Interviewer: How does an antibody grip a surface where aspartates and arginines sit beside a small hydrophobic patch? That is the problem at this site on the bacterial FAD assembly factor SdhE.

The target sequence: MDIHNKARIHWACRRGMRELDISIMPFFEHEYDSLSDEEKRIFVRLLQSDDPDLFNWLMNHGKPADAELEQMVRLIQTRNRERGPVAI

The starting antibody Fv: VH: QVQLVQSGAEVKKPGSSVKVSCKASGGFADRGAISWVRQAPGQGLEWMGWILPKDGKTNYAQKFQGRVIITADESSNTAYMELNSLKSEDTAVYYCAKGYYHYDVGGRLKVSLRHDIWGQGTMVTVSS VL: DIVLTQTPLSLPVSLGDQASISCRSSQSVVDDYGITYLHWYLQKPGQSPKLLIYKVLNRASGVPDRFSGSGSGTDFTLKISRVEAEDLGVYFCSQVNSGGTGTFGAGTKLELK

Designer: It has to match both charge and shape. All structures and outcomes here are computed predictions, unconfirmed by experiment. Numbering runs sequentially along each chain, without an antibody scheme. Each variant is built on and compared with the best design so far, the reference.

Interviewer: What do heavy-chain D30S and V105I do?

Designer: The ranking stays about level, so the reference stands. In CDR-H1, serine only grazes target Gly16, where aspartate rested. In CDR-H3, isoleucine keeps valine's contacts with target Ile9 and Val44 and adds Arg8, but the pair brings no net benefit.

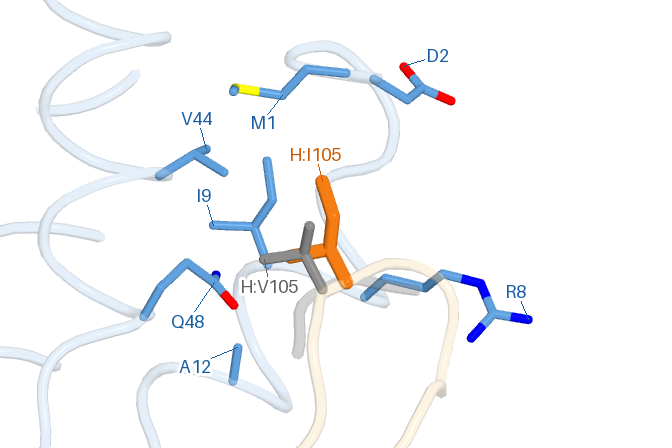
Heavy-chain V105I, with the old side chain gray, the new one orange, and target residues including Arg8, Ile9 and Val44 blue. Only one of the repeated predictions is pictured each time, with dashes for its possible hydrogen bonds; a bond that most other predictions lack is treated as absent in the text.

Interviewer: And heavy-chain H102T with R114N?

Designer: That ranks far worse. In the reference's CDR-H3, His102 hydrogen-bonds to the backbone of target Gln48, and Arg114 forms salt bridges with target Asp50 and Asp53. The variant cannot be placed reliably on the target. Removing a positive charge from beside two carboxylates plausibly hurts, though either change could be responsible.

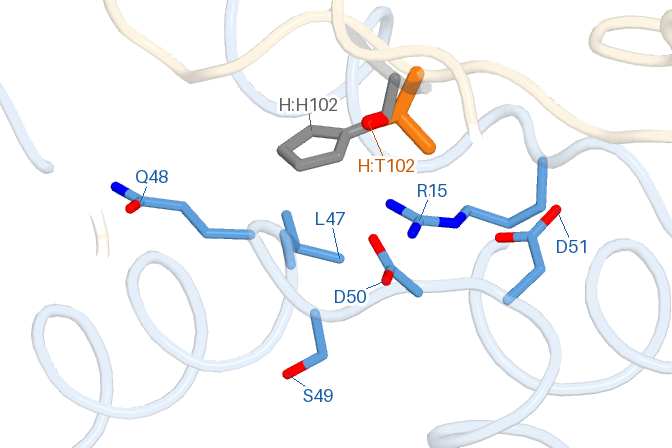
Heavy-chain H102T near target Gln48, Ser49 and Asp50.

Interviewer: What about heavy-chain G106Y and R114K?

Designer: The pair ranks better and becomes the reference. Glycine only brushed target Arg8, whereas tyrosine lies against target Asp2 and hydrogen-bonds to its backbone. Lysine preserves arginine's salt bridges. Light-chain Asn58 gains a bond to the backbone of target Ala65, while light-chain Lys55 loses its bridge to target Asp50. The new tyrosine contact may help, but the changes arrive together.

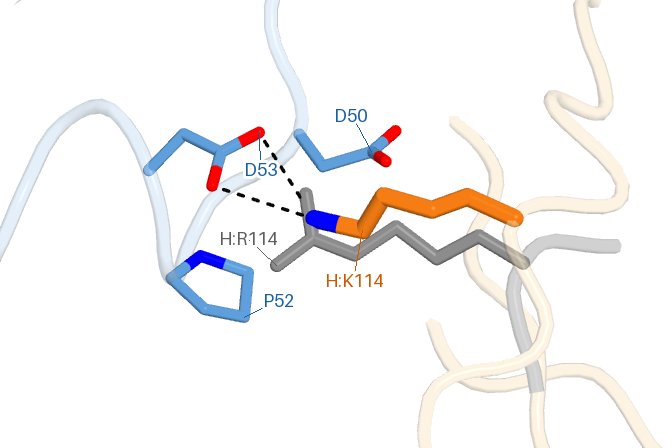
Heavy-chain R114K beside target Asp50, Pro52 and Asp53.

Interviewer: How do heavy-chain D30S and V105I fare on this background?

Designer: Now they are predicted to stabilize the complex, and both carry forward. Their own contacts hardly differ: position 30 skims target Gly16, and position 105 sits against target Ile9 and Val44. Heavy-chain Arg31 settles against target Arg15 despite their like charges. The contacts don't explain the gain, but the background evidently matters.

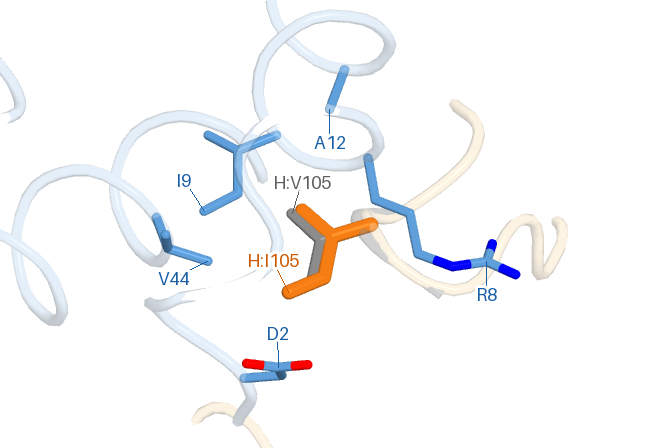
Heavy-chain V105I facing target Ile9 and Val44.

Interviewer: Suppose heavy-chain I105V comes with light-chain N58I?

Designer: The variant ranks far below the reference. Valine still meets target Ile9 and Val44. In CDR-L2, however, isoleucine lacks the amide with which asparagine bonded to the backbone of target Ala65. That loss is a likely contributor, although the smaller valine may share the cost.

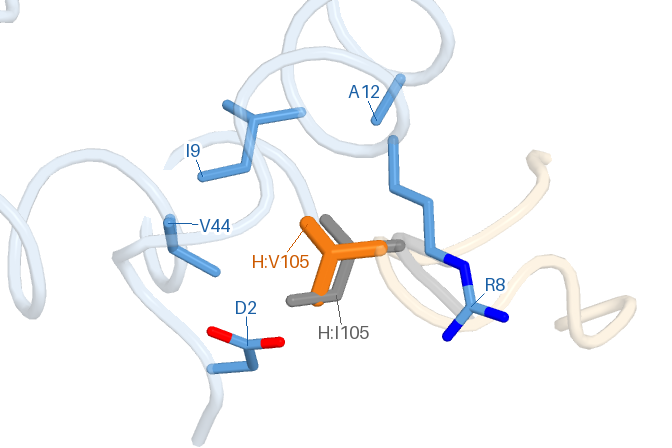
Heavy-chain I105V with target Ile9, Ala12 and Val44.

Interviewer: What follows from heavy-chain Y106T and light-chain Y33F?

Designer: A large destabilization is predicted. Threonine gives up tyrosine's packing and hydrogen bond at target Asp2, and only grazes Arg8. In CDR-L1, phenylalanine holds on to target Met1 and Gln48 but loses Val44. Both changes thin the interface.

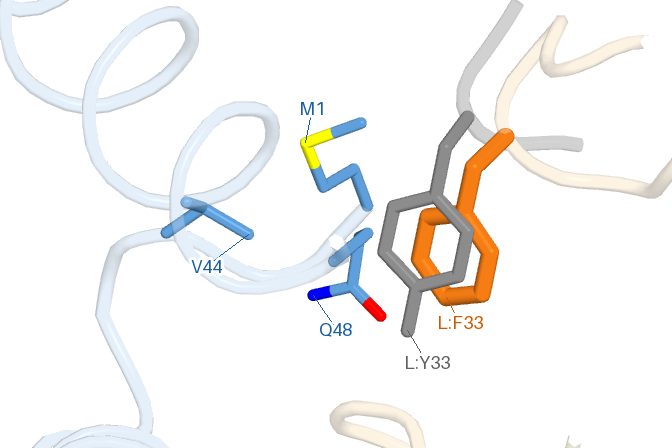
Light-chain Y33F beside target Met1, Val44 and Gln48.

Interviewer: And heavy-chain I105V with K114R?

Designer: Restoring those starting residues ranks worse. Valine keeps the hydrophobic contacts, and arginine still bridges target Asp50 and Asp53. The losses appear in the light chain, where Tyr33, Ile35 and Asn58 lose their hold on target Val44, Arg45 and Ala65, respectively. CDR-H1 gains contacts, suggesting that the antibody sits a little differently.

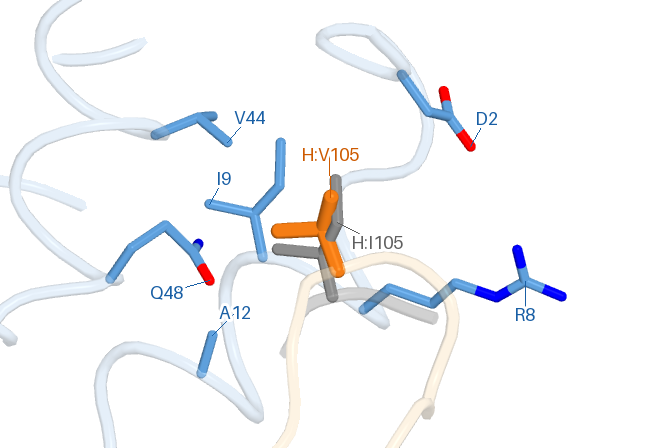
Heavy-chain I105V near target Ile9, Val44 and Gln48.

Interviewer: How about heavy-chain Y100S and light-chain Y37V?

Designer: They rank far worse, and no dependable binding arrangement emerges. In the reference, heavy-chain Tyr100 covers target Asp50 and Pro52, while light-chain Tyr37 scarcely reaches target Gln48. Aromatic rings pack well against proline, so serine probably leaves a gap, though the light-chain ring could also support the loops.

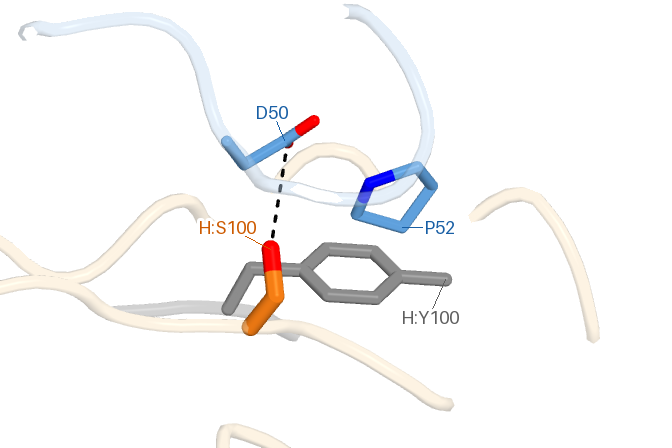
Heavy-chain Y100S next to target Asp50 and Pro52.

Interviewer: What happens with heavy-chain G99S and H115F?

Designer: This variant ranks better and takes over as the reference. Neither CDR-H3 position touches the target consistently, before or after. Elsewhere, heavy-chain Ile105 reaches target Asp2, light-chain Lys55 bonds to the backbone of target Gln48, and heavy-chain Arg31 leaves target Arg14 and Arg15, shedding a hydrogen bond but also a like-charge encounter. I infer an indirect effect through loop shape.

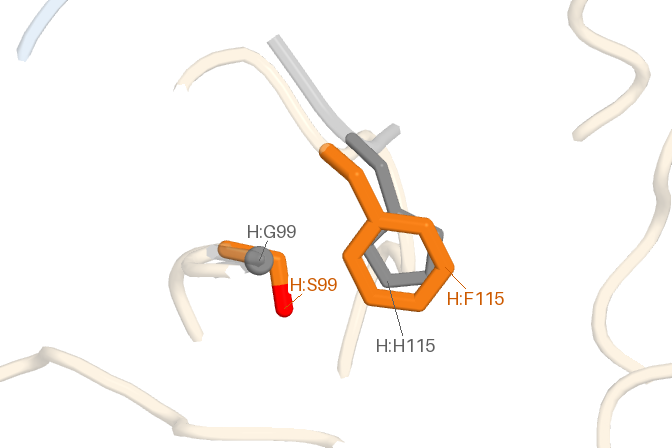
Heavy-chain G99S and H115F, with no target residue close enough to draw.

Interviewer: Where do heavy-chain I105F and light-chain L57F lead?

Designer: To a far worse ranking. Light-chain Phe57 makes fuller contact with target Ala65 than leucine did. Heavy-chain Phe105 trades target Asp2 and Ile9 for Ala12 and Leu47, and its neighbor Tyr106 comes away from Asp2. The bulkier ring at 105 may displace the loop.

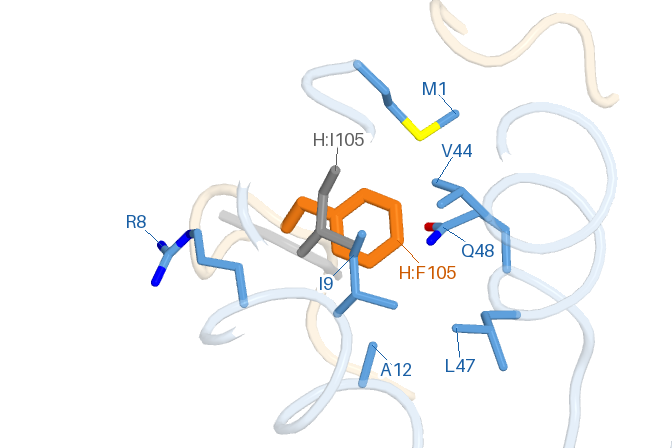
Heavy-chain I105F among target Ile9, Ala12, Val44 and Leu47.

Interviewer: And heavy-chain Y100F with Y106T?

Designer: Together they are predicted to destabilize the complex greatly. Phenylalanine preserves the packing against target Asp50 and Pro52, but threonine makes no lasting contact, and heavy-chain Ile105 also leaves target Asp2. Both variants containing Y106T fare badly, which points toward that tyrosine without isolating it.

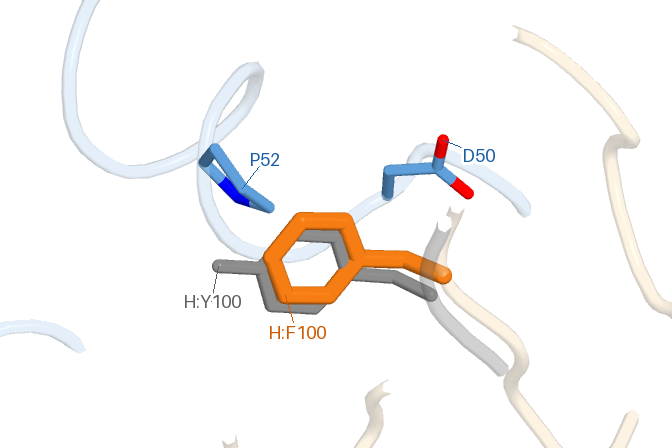
Heavy-chain Y100F beside target Asp50 and Pro52.

Interviewer: What if heavy-chain Y100F is paired with light-chain Y54I?

Designer: It ranks worse. The heavy-chain ring again keeps its contacts. Light-chain Tyr54, a framework residue, both rested on and hydrogen-bonded to target Asp53, and isoleucine does neither. That seems the likelier cause, though the missing hydroxyl at position 100 may also matter.

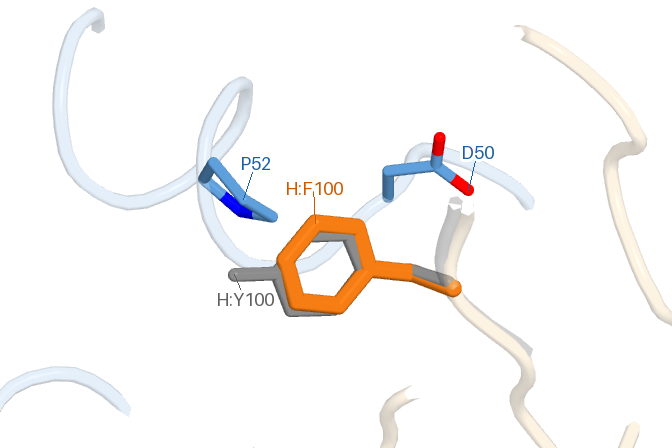
Heavy-chain Y100F facing target Asp50 and Pro52.

Interviewer: How does heavy-chain I105F do alongside light-chain Y33F?

Designer: The prediction is a much less stable complex. Heavy-chain Phe105 gains backbone hydrogen bonds to target Arg8 and Gln48, yet heavy-chain Tyr106 loses target Asp2 and heavy-chain Lys114 loses its bridge to target Asp50. Light-chain Phe33 retains only target Met1. Again, new contacts at 105 seem to come at the expense of others.

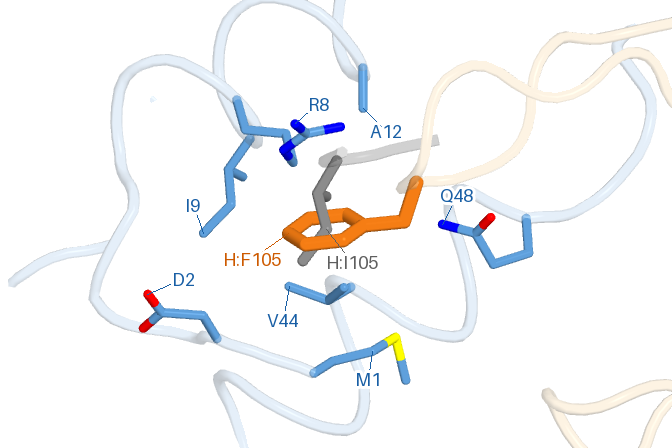
Heavy-chain I105F near target Arg8, Ile9, Val44 and Gln48.

Interviewer: What about heavy-chain S30H and D104P?

Designer: These rank far worse. Serine bonded to the backbone of target Gly16; histidine bonds to that of target Arg15, and heavy-chain Arg31 again approaches that positive residue. Position 104 has little target contact either way, but proline restricts the backbone, which might explain why neighboring Ile105 loses target Asp2.

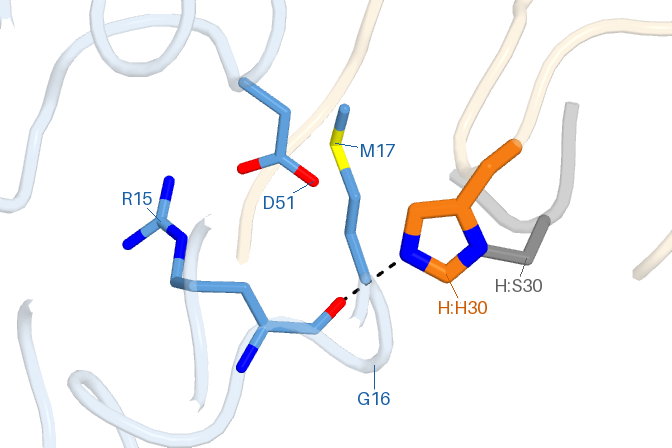
Heavy-chain S30H beside target Arg15 and Gly16.

Interviewer: And heavy-chain S112K with light-chain Y54Q?

Designer: They are predicted to destabilize the complex substantially. Serine in CDR-H3 hydrogen-bonded to target Asp50, while the longer lysine reaches the backbone of target Gln48 and forms no salt bridge. Glutamine keeps tyrosine's hydrogen bond to target Asp53 but loses the packing. Suitable polarity apparently needs suitable geometry too.

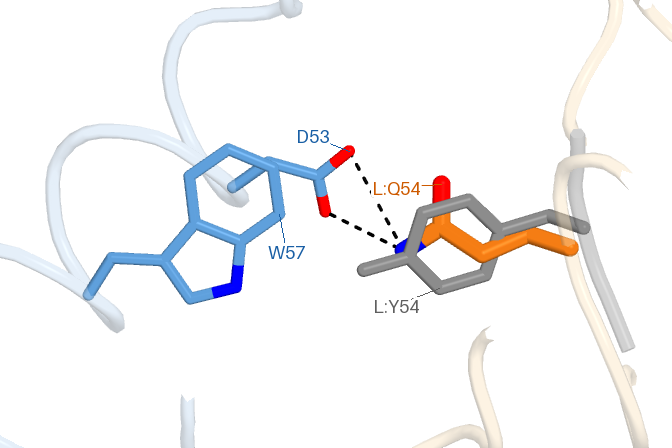
Light-chain Y54Q near target Asp53 and Trp57.

Interviewer: Which design ranks best overall?

Designer: The one carrying heavy-chain D30S, G99S, V105I, G106Y, R114K and H115F. It ranks far better than the start, and its interface is predicted with confidence.

Its sequence: VH: QVQLVQSGAEVKKPGSSVKVSCKASGGFASRGAISWVRQAPGQGLEWMGWILPKDGKTNYAQKFQGRVIITADESSNTAYMELNSLKSEDTAVYYCAKSYYHYDIYGRLKVSLKFDIWGQGTMVTVSS VL: DIVLTQTPLSLPVSLGDQASISCRSSQSVVDDYGITYLHWYLQKPGQSPKLLIYKVLNRASGVPDRFSGSGSGTDFTLKISRVEAEDLGVYFCSQVNSGGTGTFGAGTKLELK

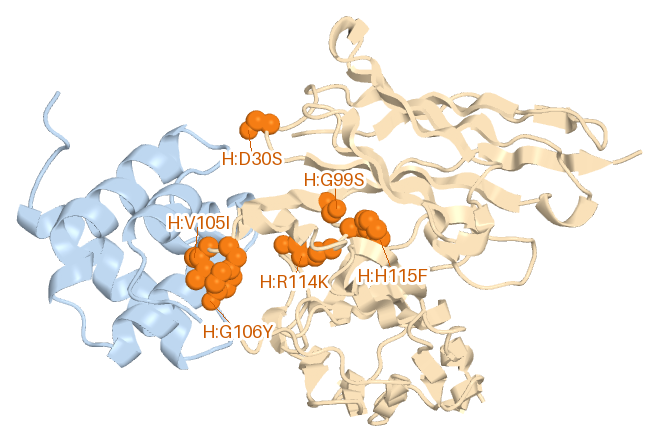
The final complex, with the target pale blue, the binder pale orange and side chains that differ from the start as orange spheres.

Interviewer: So what does this target want from a binder?

Designer: The predictions favor surrounding target Asp50, Pro52 and Asp53 with a positive charge at heavy-chain 114, a small hydrogen-bond donor at heavy-chain 112, and tyrosines at heavy-chain 100 and light-chain 54. They favor heavy-chain Ile105 against target Ile9 and Val44, with heavy-chain Tyr106 reaching target Asp2. Heavy-chain His102 and light-chain Tyr33 cover target Gln48, light-chain Asn58 offers an amide to the backbone of target Ala65, and heavy-chain Ser99 and Phe115 may shape the loop from behind.

Since the changes come in pairs, each preference is an inference. The predictions argue against a bulky ring at heavy-chain 105, proline at 104, a long side chain at 112, a neutral one at 114, and replacing the interface tyrosines with smaller residues.